# Fitting a nanobody to a mixed surface on the toxin HicA

This site on HicA, a toxin from Cyanobacteriota, posed a problem of mixed chemistry. Leucine and isoleucine side chains lay among acids, lysines and a histidine, so a binder had to cover nonpolar surface while leaving the neighboring polar groups either water or a partner.

Target sequence: MSNFPSVKAKDFIKVLEKLSFYLDRQKGSHAIYKDSHGKRVVVPIHSGKDLKQGTLMGMIQDIGIDKETFFELLGK

Starting nanobody sequence: EVQLLESGGGEVQPGGSLRLSCAASGFTGSPYIMSWYRQAPGKQREWVSVITDGGVTLYAESVKGRFTISRDNAKNTLYLQMSSLRAEDTAVYYCTSLGKAAGGGGEYHRYWGQGTLVTVKP

All structures and binding outcomes here were computed, and none was measured. Numbering is sequential along each chain and follows no antibody scheme. Each design added one mutation to the incumbent, the best design up to that point.

In the starting model, the binder's S35, Y37, W47, V50 and R110 gathered around target E72. Binder Y32, I33 and L98 covered target L19, I65 and T69 between them, while binder V56 and L58 lay against target K18.

## CDR2 and the base of CDR3

T52→N, in CDR2, was predicted to be severely damaging, and the starting design remained the incumbent. The threonine had only grazed target K18, L19 and L73, yet with asparagine the nanobody could not be placed reliably. A larger, more polar amide may have been a poor neighbor for the leucines.

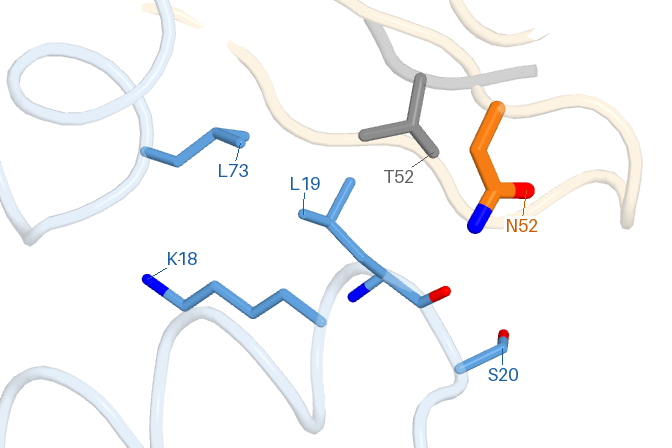
T52→N near target K18, L19 and L73, with the old side chain in gray, the new one in orange and target residues in blue. Each close-up shows one of several predicted models, with close polar atoms joined by dashes; the text goes by what most predictions agree on, which may be fewer bonds.

L98→I, in CDR3, came out ahead in the prediction and became the incumbent. Leucine had rested against target I65 and T69, whereas isoleucine kept only I65. Elsewhere, binder D53 gained a hydrogen bond to target H37, while target E72 lost its contact with binder V50 and its salt bridge to binder R110. These exchanges did not clearly explain the gain, though a side chain branched closer to the backbone may have fitted better.

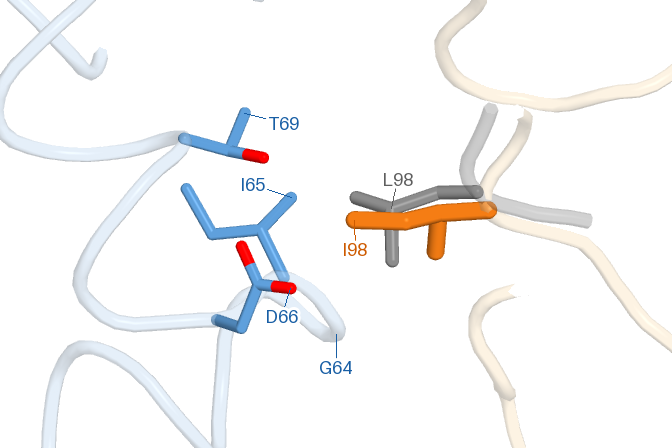
L98→I beside target I65, D66 and T69.

## CDR1 against target K39, I65 and T69

With Y32→D, the nanobody was expected to be a far weaker binder. The tyrosine had lain against target K39 and I65, and the aspartate variant had no dependable binding pose. An acid near a lysine might look attractive, but it probably could not replace the broad nonpolar face of the ring.

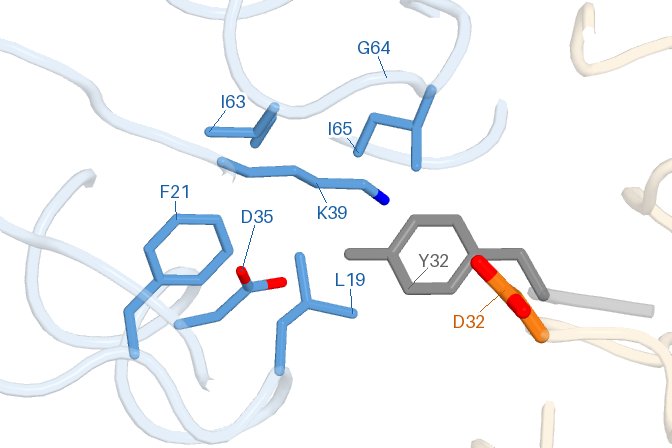
Y32→D among target D35, K39, I63 and I65.

S35→F also came out far behind in the prediction. The serine made only marginal contact with target E72 in the incumbent. Phenylalanine reached target T69, while binder I33 lost its own contact with that residue, which suggested that the ring had crowded out a neighbor.

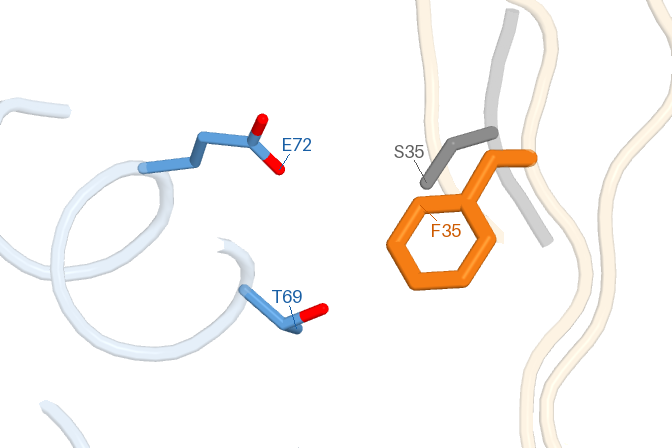
S35→F near target T69 and E72.

The I33→E design was predicted to bind much more weakly. Isoleucine had pressed against target T69, and glutamate left no convincing complex. Burying a carboxylate strips away its water, a cost that this largely nonpolar patch was unlikely to repay.

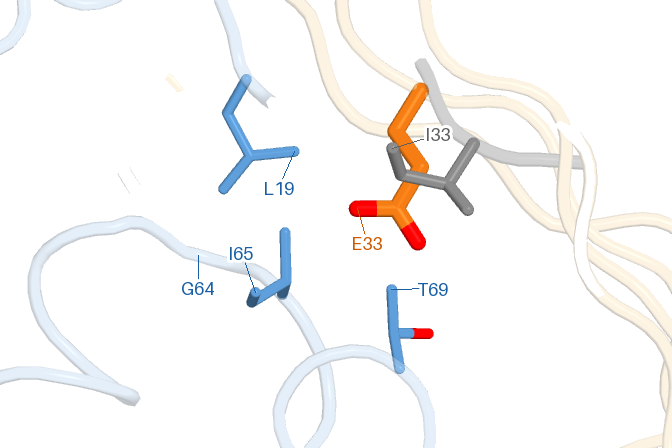
I33→E facing target L19, I65 and T69.

## CDR3 at target D66

R110→N was predicted to be highly damaging. Arginine had formed a salt bridge with target D66 and a hydrogen bond to target T69, and without it the placement of the nanobody became uncertain. Asparagine can form hydrogen bonds too, so the likely deficits were reach and positive charge.

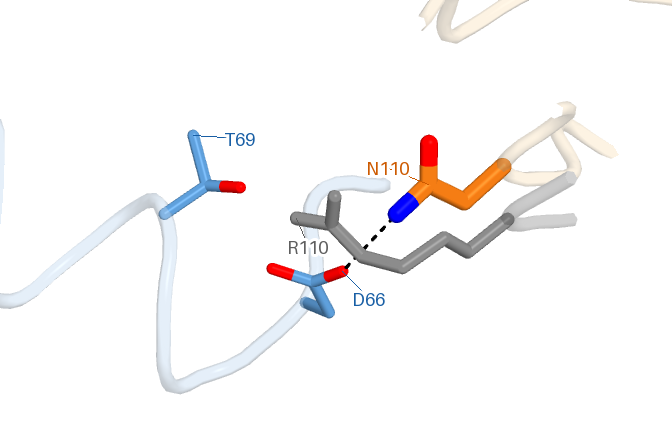
R110→N opposite target D66 and T69.

## CDR1 and CDR2 along the target's helices

T52→F fell far behind in the prediction. In the incumbent, which still carried only L98→I, the threonine sat against target L19. Phenylalanine might have suited a leucine neighbor chemically, but no reliable complex emerged, which pointed to a shortage of room.

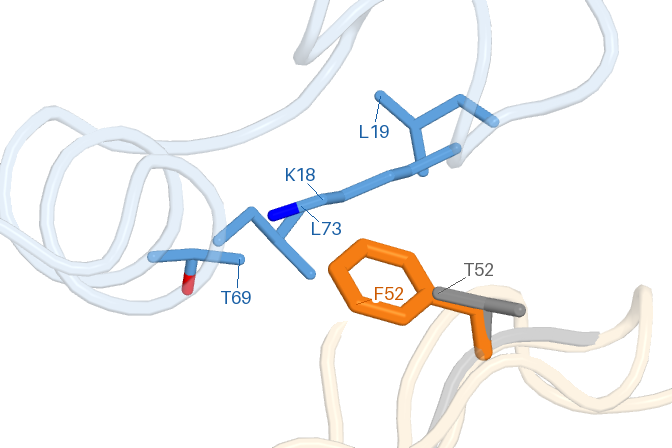
T52→F laid onto the earlier design's pose, with target K18, L19, T69 and L73.

I33→Y was expected to make a much weaker binder. The isoleucine's contact with target T69 gave way to a model with no trustworthy orientation. The long, rigid ring was plausibly too large for the space that an aliphatic side chain had filled.

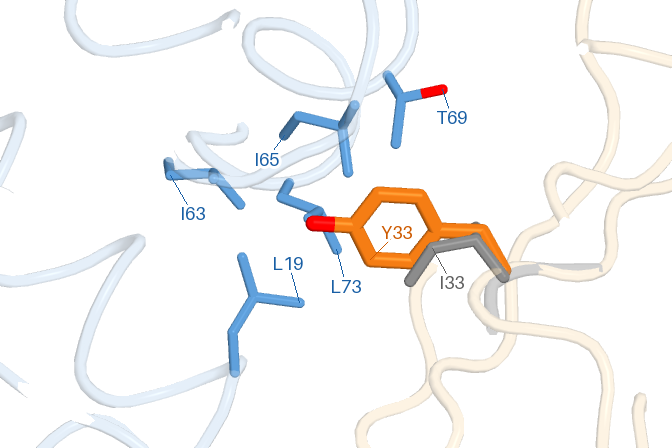
I33→Y superimposed on the earlier design's pose, near target L19, I65 and T69.

The prediction for T52→Q was much weaker binding. Threonine had touched target L19, while the glutamine variant could not be positioned with confidence. Like asparagine and phenylalanine, glutamine is larger than threonine and lacks its β-branch, so size and shape offered a common explanation.

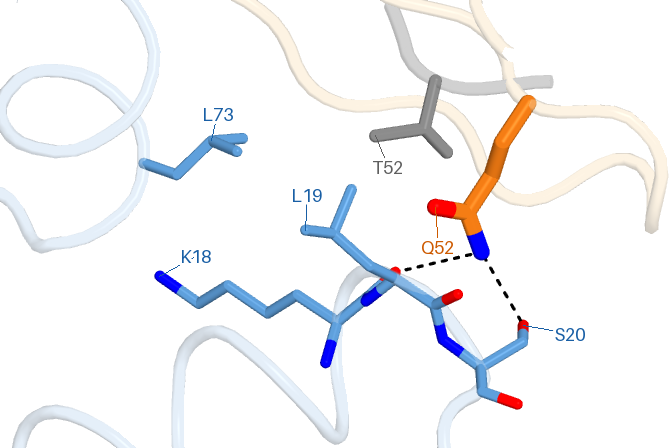
T52→Q beside target K18, L19 and L73.

I33→V was predicted to be tolerated, ranking about level with the incumbent without replacing it. Valine met target T69 just as isoleucine had. Together with the glutamate and tyrosine results, this suggested that the position needed a compact, branched hydrophobe and could spare one carbon.

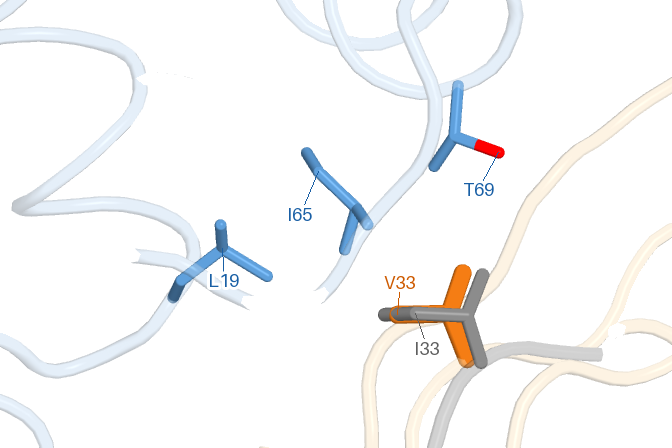
I33→V with target L19, I65 and T69.

L58→W, in CDR2, came out behind in the prediction. Tryptophan kept the leucine's contact with target L73, reached target K18 and formed a hydrogen bond to the backbone of target E72. Binder Y32 also picked up target I63. The added contacts did not account for the decline, though accommodating so large a ring may have carried a cost.

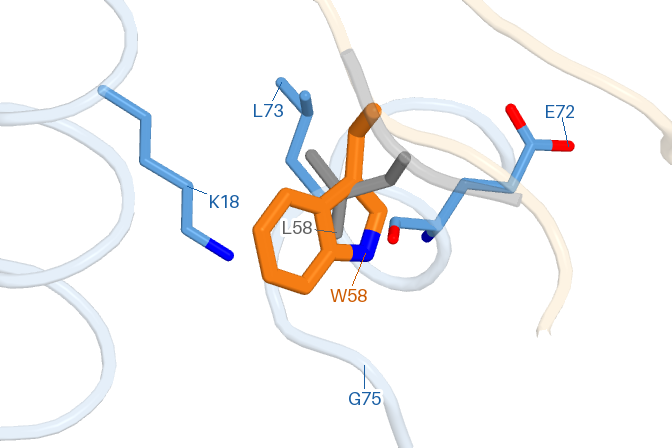
L58→W near target K18, E72 and L73.

## The target's loops at H37 and I65

With D53→E, in CDR2, the nanobody was predicted to bind more tightly, and the mutation joined L98→I in the incumbent. Glutamate preserved the aspartate's hydrogen bond to target H37 and also lay against that residue. The charge was unchanged, so the extra methylene probably let the acid meet the histidine more comfortably.

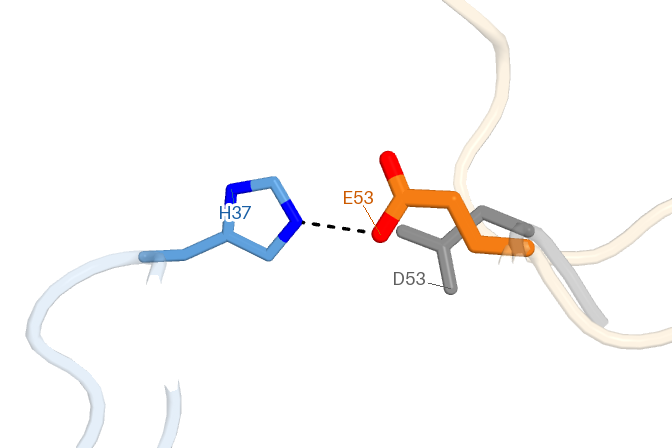
D53→E next to target H37.

I98→Y was predicted to be strongly damaging. Tyrosine retained the contact with target I65 and extended to target D66, hydrogen bonding to both its backbone and its side chain. Binder Y32 gained contact with target H37, and binder I33 with target L19. However, binder Y108 lost its hydrogen bond to target K39 and its contact with target G64. The bulky ring seemed to have won local interactions by disturbing the fit of CDR3.

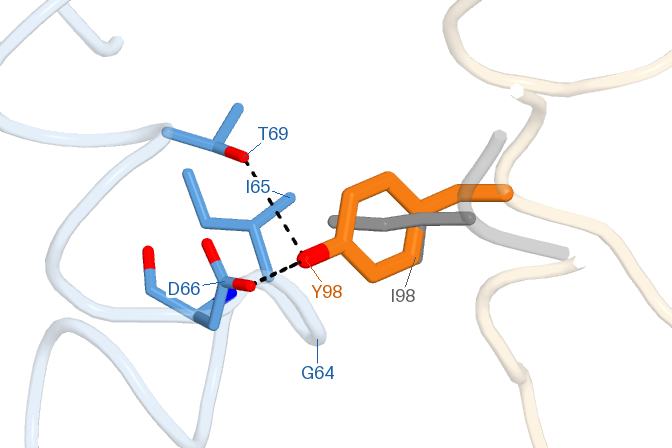
I98→Y beside target G64, I65 and D66.

The I98→S design was likewise expected to be a far weaker binder. Serine still touched target I65 and added hydrogen bonds to target T69 and to the backbone and side chain of target D66. Binder I33, W47 and V56 found new contacts, but binder Y32 lost its hydrogen bond to target K39 and its contact with target I65, and binder W47 no longer lay against target E72. A small polar residue apparently shifted the interface, and the new hydrogen bonds did not compensate.

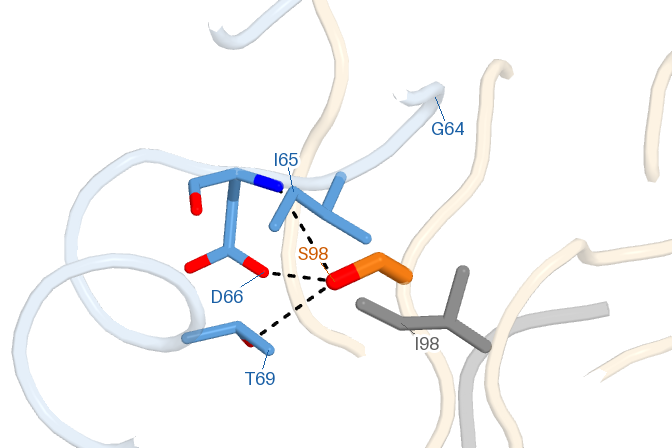
I98→S with target I65, D66 and T69.

E53→H landed far behind the incumbent in the prediction. Where glutamate had hydrogen bonded to target H37 and rested against it, histidine hardly made contact. Since both acids had formed that bond, a carboxylate appeared to be the more suitable partner.

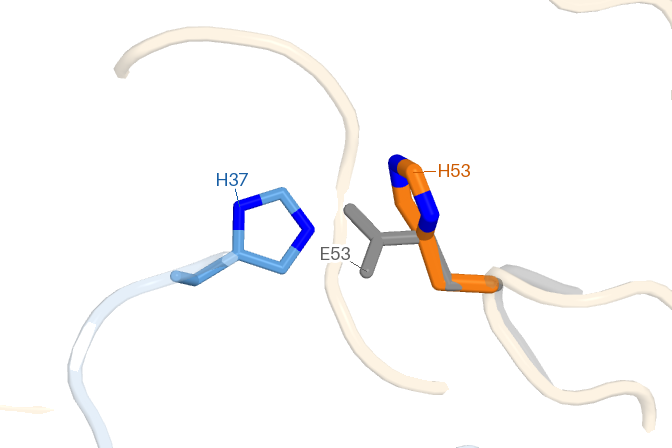
E53→H opposite target H37.

## CDR2 at target L19 and L73

T52→Y was predicted to weaken binding greatly. Threonine had been seated against target L19, and tyrosine yielded no credible pose. Keeping a hydroxyl group was not enough, again consistent with a space too tight for larger side chains.

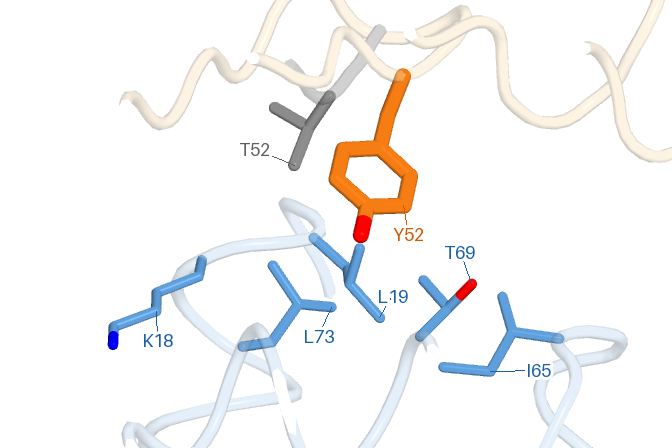
T52→Y among target K18, L19, T69 and L73.

L58→V was predicted to be advantageous and was carried into the incumbent. Valine touched target L73 as leucine had, so the contacts alone left the gain unexplained. The order of valine, then leucine, then tryptophan suggested a preference for a compact side chain.

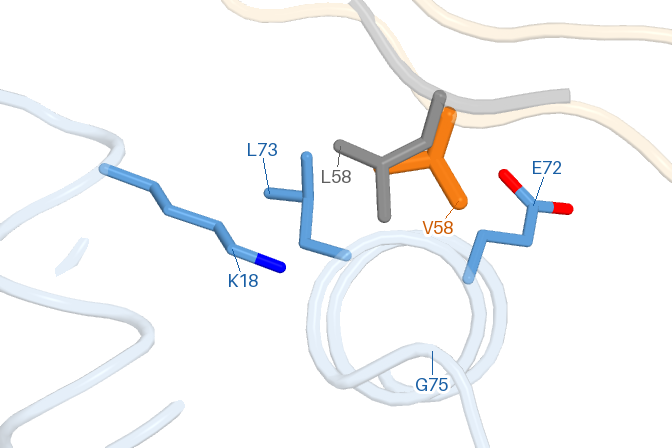
L58→V near target K18, E72 and L73.

## CDR3 at target K39 and G64

Y108→W was expected to give a weaker binder and was not kept. Both rings lay against target K39 and G64, but tryptophan did not reproduce the tyrosine's hydrogen bond to the lysine. Binder W47 also lost a hydrogen bond to target E72. Aromatic contact was therefore probably only part of the tyrosine's contribution.

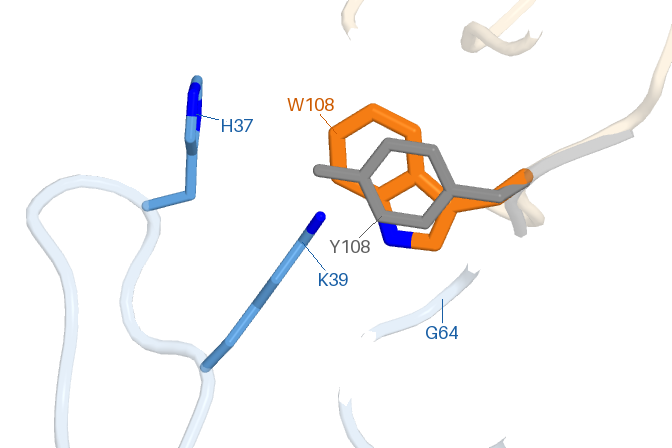
Y108→W beside target H37, K39 and G64.

## The whole interface

The best design combined D53→E, L58→V and L98→I. With these conservative mutations it came out far ahead of the start in the prediction, and its interface was modelled with confidence.

Final nanobody sequence: EVQLLESGGGEVQPGGSLRLSCAASGFTGSPYIMSWYRQAPGKQREWVSVITEGGVTVYAESVKGRFTISRDNAKNTLYLQMSSLRAEDTAVYYCTSIGKAAGGGGEYHRYWGQGTLVTVKP

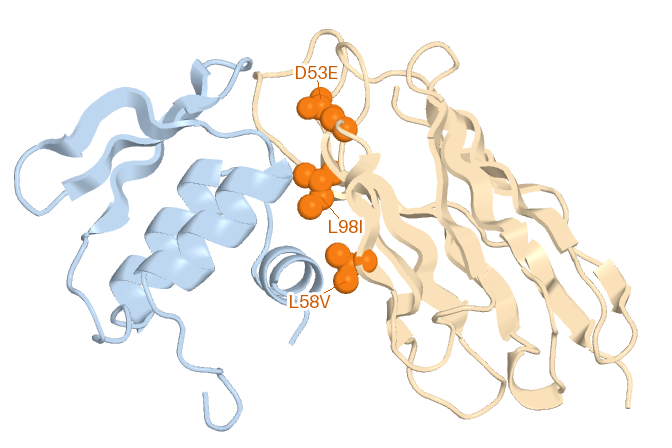
The final complex, with the target in pale blue, the binder in pale orange and the side chains that differ from the start as orange spheres.

On the nonpolar surface, the predictions favored compact, β-branched binder residues: isoleucine at 98 against target I65, isoleucine or valine at 33 against target T69, threonine at 52 against target L19, and valine at 58 against target L73.

Around these, they favored matched polar partners. The binder's tyrosines at 32 and 108 offered both a ring and a hydrogen bond to target K39, its glutamate at 53 met target H37, and its arginine at 110 paired with target D66. Binder framework residues Y37 and W47 hydrogen bonded to target E72, although neither was varied.

The predictions disfavored added bulk at binder positions 33, 35, 52, 58 and 98, acids at 32 or 33, serine at 98, and replacements that gave up the polar pairings at 53, 108 or 110. Extra contacts did not make up for an apparently poorer fit.